Designing a minibinder against an ArsR-type helix-turn-helix protein

The target is an HTH arsR-type domain-containing protein from Bacteroidota, a member of a family of DNA-binding regulators.

Target sequence: MRKPEVFDTELQTLASFAKVISHPARLAILKYLAETKTCISGDISDSLPLSRTTVSQHLKELRDAGLIHGEIDGLKINYCLCGACIEEKLALFEQFFGEVRIAGNVCDGENCK

The binder is a helical miniprotein of 72 residues, which begins as: GPSNSFKGLRRRYARLLERAADAGDAELAGNVFFDFEDEANELEPDEDADDAFEFIYEIIRDVFRRIAERQQ

One side of the target site is helical and polar, presenting Arg52, Thr53, Ser56, Lys60 and Arg63. On the other, the target's strands and their connecting loop offer Ile72, Leu75, Ile77 and Tyr79. The binder lays its second and third helices across both. All structures and binding outcomes here are computer predictions, not measurements.

Each variant is built on the template, meaning the best design so far, and compared with it. Target residues are identified as such, and all others belong to the binder.

We begin with F53H, in the third helix, where Phe53 rests against target Thr53 and Ser56. Introduced into the binder, this change improves predicted affinity, and the variant becomes the template. His53 stays against target Thr53, while Glu37 leaves target Arg63 and Tyr79 to hydrogen-bond with target Ser56. The smaller, more polar ring may give the glutamate access to that serine.

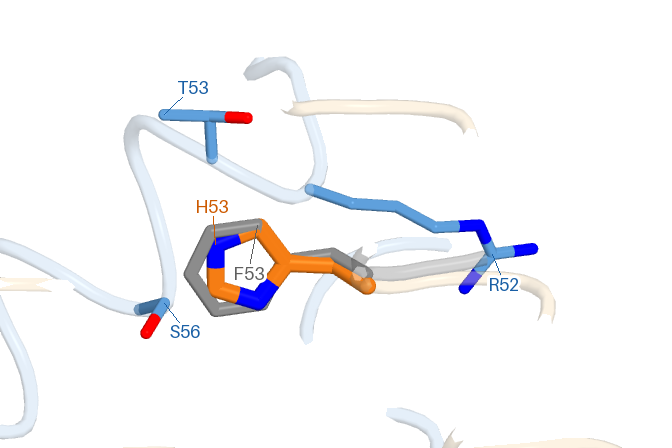
F53H beside target Arg52, Thr53 and Ser56, with the old side chain gray, the new one orange and target residues blue. Throughout, dashed lines are the polar contacts of just the one model drawn; the discussion ignores those that don't recur across predictions.

E27M and G30M alter second-helix positions that only graze target Ile72 and, for Gly30, target Ile77. With the template as reference, predicted affinity decreases sharply. No reliable bound arrangement emerges. A methionine may not fit where glycine sat, although the two changes cannot be separated.

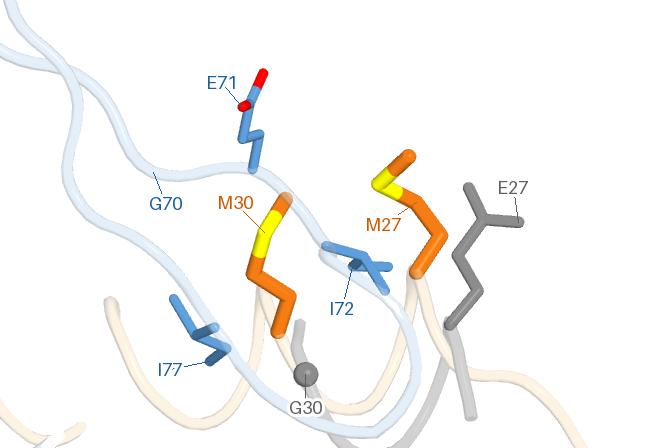
G30M and E27M near target Gly70, Glu71, Ile72 and Ile77.

Next come N31L and D50S. Asn31 brushes target Ile72, while Asp50, in the third helix, hydrogen-bonds with target Thr53 through both side chain and backbone. In the prediction, this variant performs far worse than the template. Its placement is uncertain. Serine may be too short to maintain the bonding around the threonine, though the leucine could also contribute.

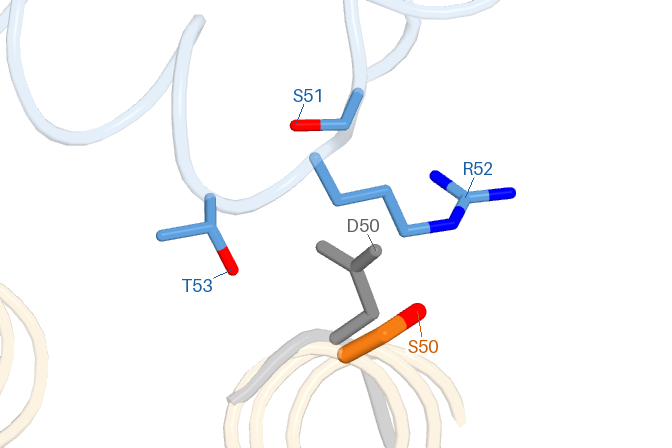
D50S, overlaid on the template's pose, with target Ser51, Arg52 and Thr53.

Consider A26P with H53F. Ala26, in the second helix, lies at the fringe of target Ile72, Gly74 and Leu75, and His53 touches target Thr53. Computed affinity worsens. Pro26 meets target Leu75, Phe53 again covers target Ser56, and Glu37 trades that serine for target Tyr79. This reversal supports our reading of the first variant, but proline may carry its own cost in a helix.

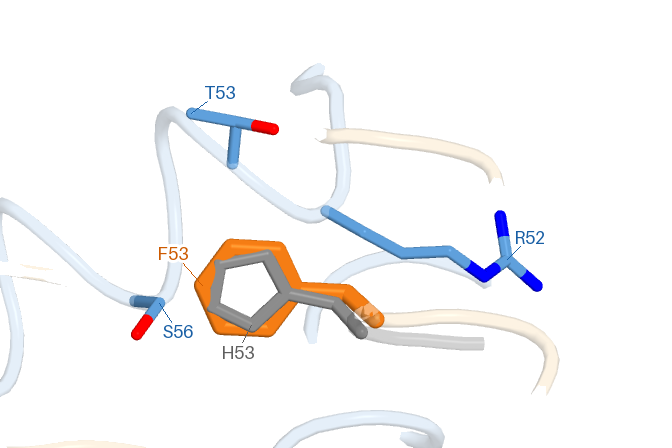
H53F with target Arg52, Thr53 and Ser56.

F33Y adds a hydroxyl to a second-helix ring that leans on target Ile77. This variant is expected to bind about as avidly as the template, which is retained. Tyr33 keeps the same contact, and its hydroxyl appears to find no partner in this setting.

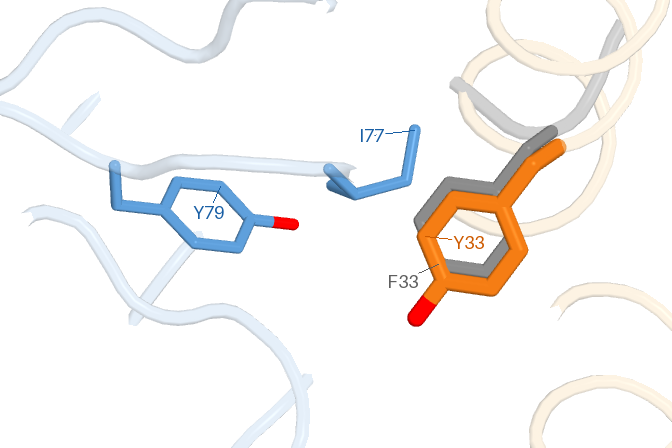
F33Y with target Ile77 and Tyr79.

D38N removes the charge that pairs Asp38, in the second helix, with target Lys60 and Arg63, and F64N removes a third-helix ring lying along target Leu75, Lys76 and Ile77. Together they severely compromise predicted affinity. The binder has no dependable placement. Losing either the charge pairing or the nonpolar cover could account for this.

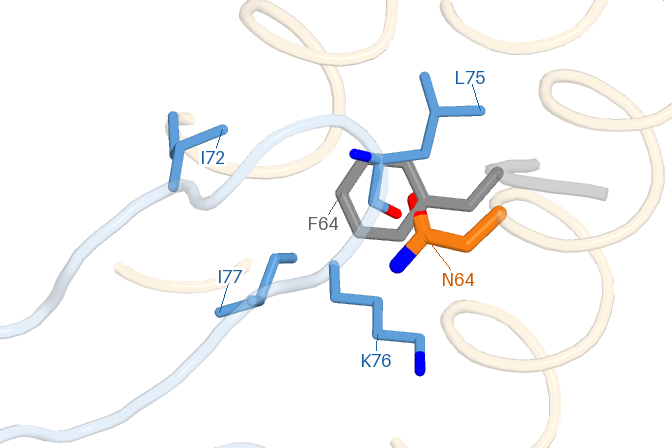
F64N with target Ile72, Leu75, Lys76 and Ile77.

F64Y changes the same ring, and comes with R70A at a position without lasting target contact. Modelled affinity increases, and both changes enter the template. Tyr64 still lies along target Leu75, Lys76 and Ile77, and Ala70 stays clear of the target. The contacts do not explain the gain; a hydroxyl may suit a partly exposed edge, or alanine may favor the helix.

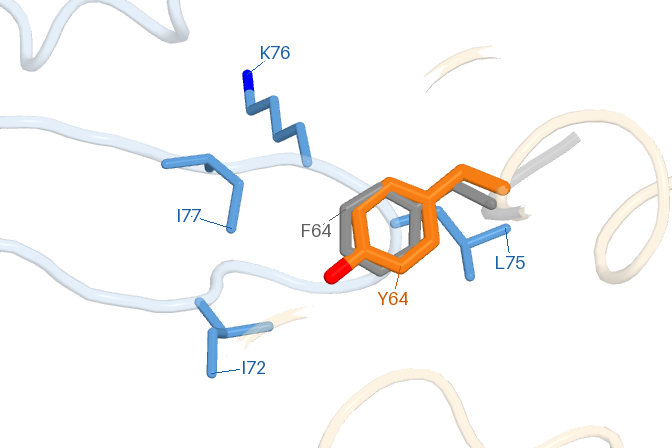
F64Y with target Ile72, Leu75, Lys76 and Ile77.

Now F33Y is paired with Y57D. Phe33 touches target Ile77, while Tyr57, in the third helix, meets target Gly42 and Arg52 and hydrogen-bonds to the backbone of target Asp43. This variant is predicted to perform better than the template, and replaces it. Asp57 touches target Ile40 and forms a salt bridge with target Arg52. That arginine also gains a salt bridge from Glu37 and a hydrogen bond with Tyr33. Since F33Y alone made little difference earlier, the aspartate probably helps gather these polar groups around the positive charge.

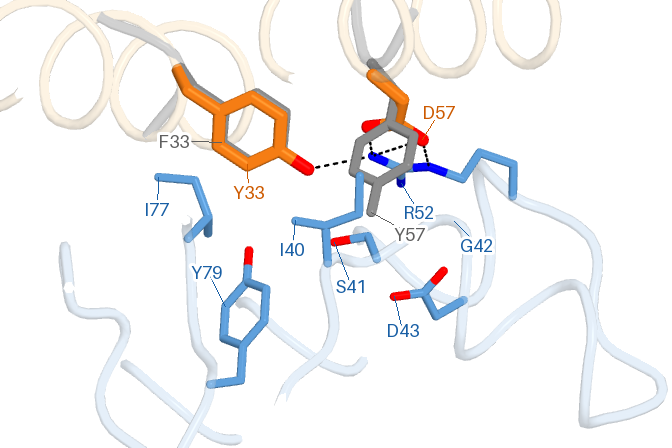
Y57D and F33Y with target Ile40, Gly42, Asp43, Arg52 and Ile77.

Take D38Y with P45T. Asp38 pairs with target Lys60 and Arg63, and Pro45, in the loop between the contacting helices, touches target Thr53. Predicted affinity falls. Tyr38 lies against target Lys60 and hydrogen-bonds to target Asp64, but the salt bridges at this position vanish, Thr45 makes no lasting contact, and Tyr33 loses its bond to target Arg52. The new contacts apparently do not repay these losses.

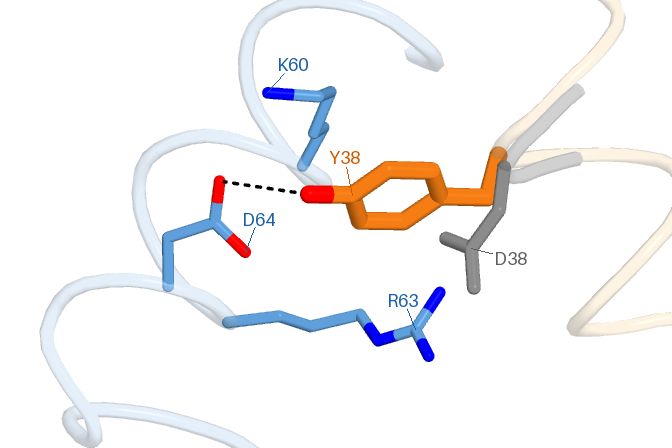
D38Y with target Lys60, Arg63 and Asp64.

N4H changes a loop residue near the amino terminus that has no persistent contact with the target. This variant is expected to bind far less avidly than the template. It cannot be placed with confidence, and the interface contacts offer no explanation.

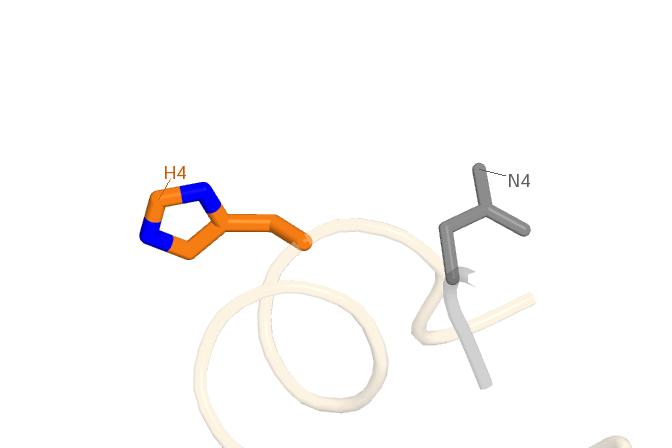
N4H, overlaid on the template's pose, with no target residue near enough to draw.

N41E and D57G act on both contacting helices. Asn41 hydrogen-bonds to target Ser56 and touches target Gln57 and Lys60, while Asp57 pairs with target Arg52. The changes give a greatly reduced predicted affinity, without a well-defined complex. Glycine removes the acid and may loosen the helix, and glutamate may be too long to reproduce the asparagine's bonds.

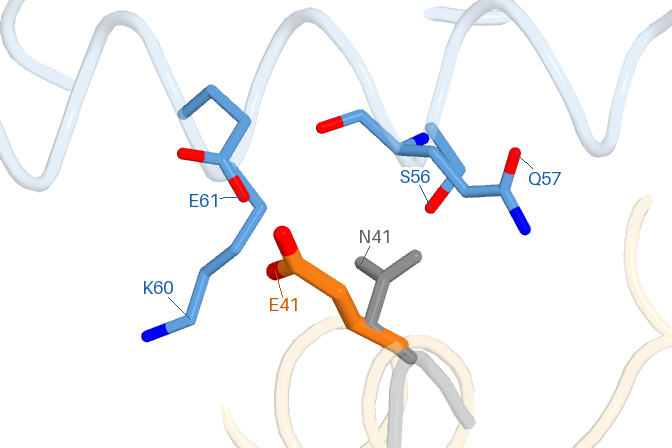
N41E, overlaid on the template's pose, with target Ser56, Gln57, Lys60 and Glu61.

H53F and D57N replace two neighbors of target Arg52, the histidine resting on it and the aspartate paired with it. Relative to the template, computed affinity decreases. Phe53 reaches target Ser56, and Asn57 hydrogen-bonds to target Ser41 and the backbone of target Gly42. The arginine loses its bonds to binder positions 33, 37 and 57, suggesting that the charge at 57 holds the network together, although Phe53 probably shares the cost.

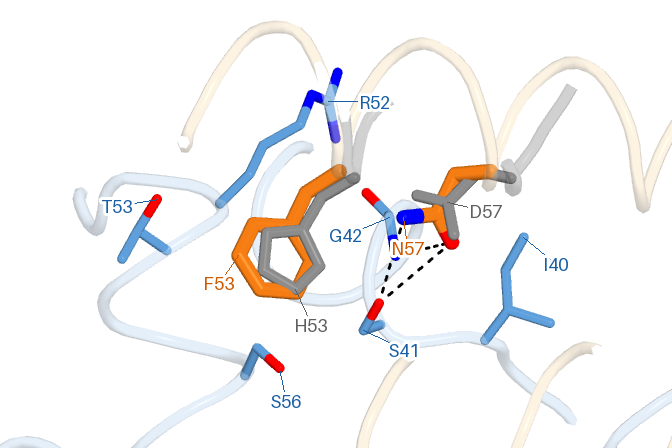
D57N and H53F with target Ser41, Gly42, Arg52, Thr53 and Ser56.

D57W replaces that same aspartate, while Y64V replaces the ring along target Leu75, Lys76 and Ile77. As modelled, the variant performs far worse than the template. Trp57 touches target Gly42, Arg52 and Ile77, and Val64 touches target Ile72, Leu75 and Ile77, yet the polar network around the arginine is gone. Nonpolar contact seems a poor substitute for it, and valine may also cover the strand less well.

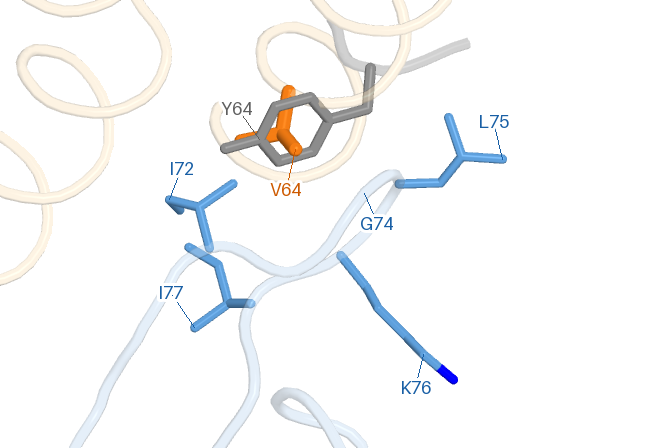
Y64V with target Ile72, Gly74, Leu75, Lys76 and Ile77.

Consider E37D with N41D, both in the second helix. Both original residues hydrogen-bond to target Ser56, and Glu37 also pairs with target Arg52. Predicted affinity worsens greatly, and no convincing pose is found. Asp37 may be too short to span both partners, while Asp41 lacks the amide that can donate a hydrogen bond to a backbone carbonyl.

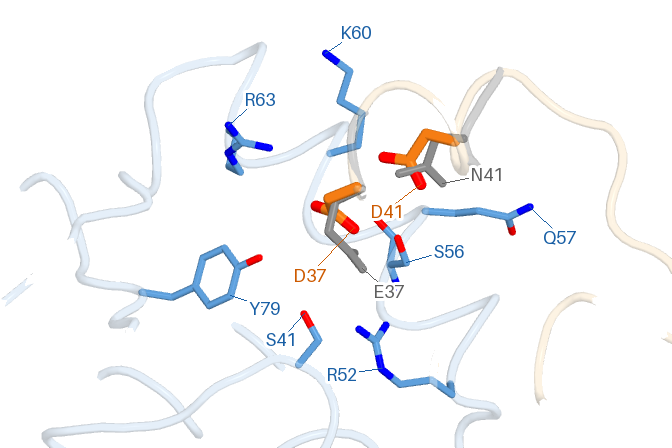
N41D and E37D, overlaid on the template's pose, with target Arg52, Ser56, Gln57 and Lys60.

The next changes are Y33S and R61Y. Tyr33 links target Arg52 and Ile77, and Arg61, in the third helix, now touches target Ile40 and forms a salt bridge with target Asp43. The variant is predicted to bind much less avidly than the template. Its bound structure is unresolved, and either the missing ring at 33 or the missing charge at 61 could be responsible.

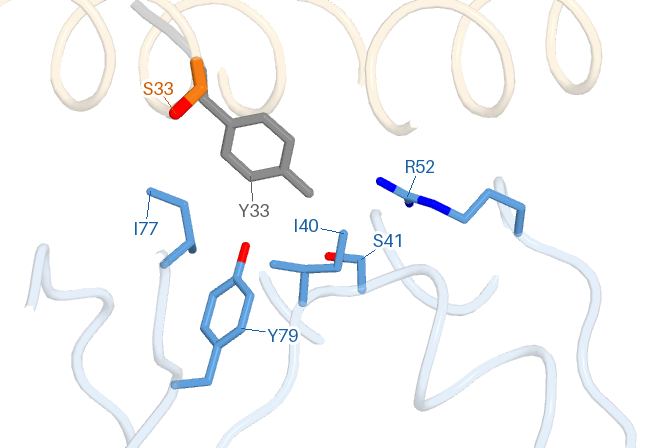
Y33S, overlaid on the template's pose, with target Ile40, Arg52, Ile77 and Tyr79.

Y33T changes only the tyrosine between target Arg52 and Ile77. Introduced alone, it severely lowers predicted affinity. Thr33 still touches the isoleucine but makes no bond to the arginine. Since phenylalanine served in earlier templates without that bond, the ring's bulk and reach probably matter as well as its hydroxyl.

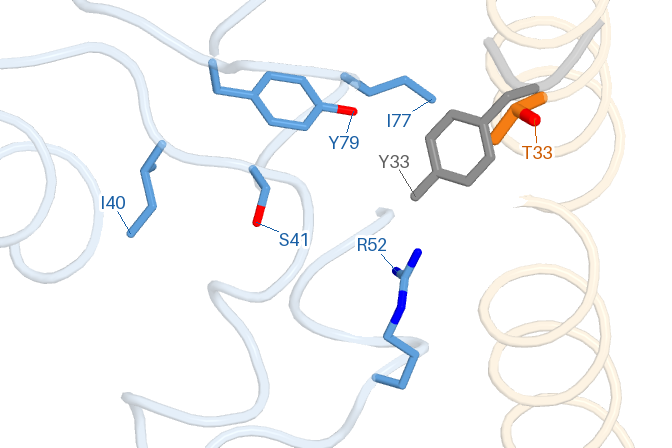
Y33T with target Ile40, Arg52, Ile77 and Tyr79.

I59K and I60L sit side by side in the third helix, where Ile59 has no lasting target contact and Ile60 only skims target Ile77. Predicted affinity increases over the template, and both changes are kept. Leu60 settles against target Ile77, while Lys59 stays off the interface. Leucine's different branching may improve the fit, and lysine may suit an exposed helical position, but neither is tested alone.

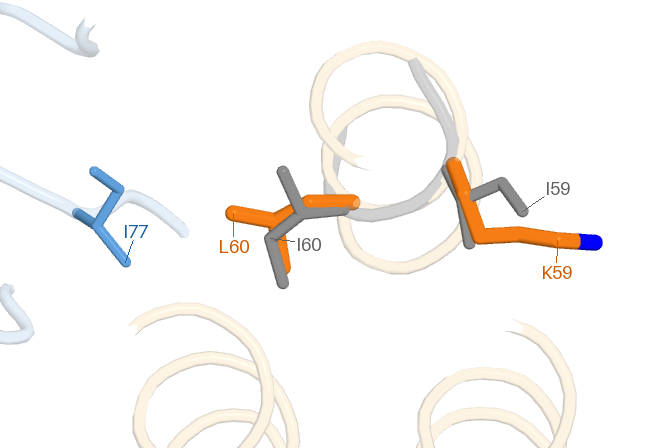
I60L and I59K with target Ile77.

This last variant is the best overall, and is predicted to bind far better than the starting design. It carries F33Y, F53H, Y57D, I59K, I60L, F64Y and R70A, and its interface is modelled with confidence.

Final sequence: GPSNSFKGLRRRYARLLERAADAGDAELAGNVYFDFEDEANELEPDEDADDAHEFIDEKLRDVYRRIAEAQQ

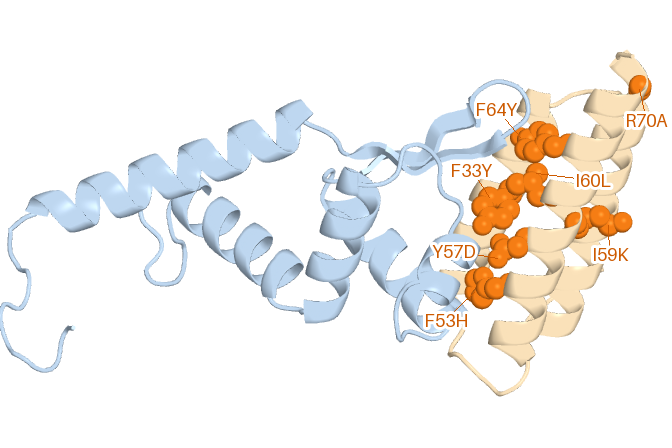
The final complex, with the target pale blue, the binder pale orange and side chains that differ from the start as orange spheres.

On the polar side of this target, the predictions favor surrounding target Arg52 with acids at binder positions 37 and 57, a tyrosine at 33, and histidine in preference to phenylalanine at 53. The favored design also keeps Glu37 and Asn41 bonded to target Ser56 and Asp50 bonded to target Thr53. Complementary charges flank this center, with Asp38 facing target Arg63 and Arg61 facing target Asp43.

Along the strands, the predictions favor aromatic rings at binder positions 33, 34 and 64 and a leucine at 60, all gathered on target Ile77, with Ile67 against target Leu75. They disfavor small side chains at 33 or 64, loss of the acid at 38 or 57, altered length or charge at 37, 41 or 50, and methionines at 27 and 30. Most of these warnings come from paired changes, so the firmest single-position preferences are histidine at 53 and a large ring at 33.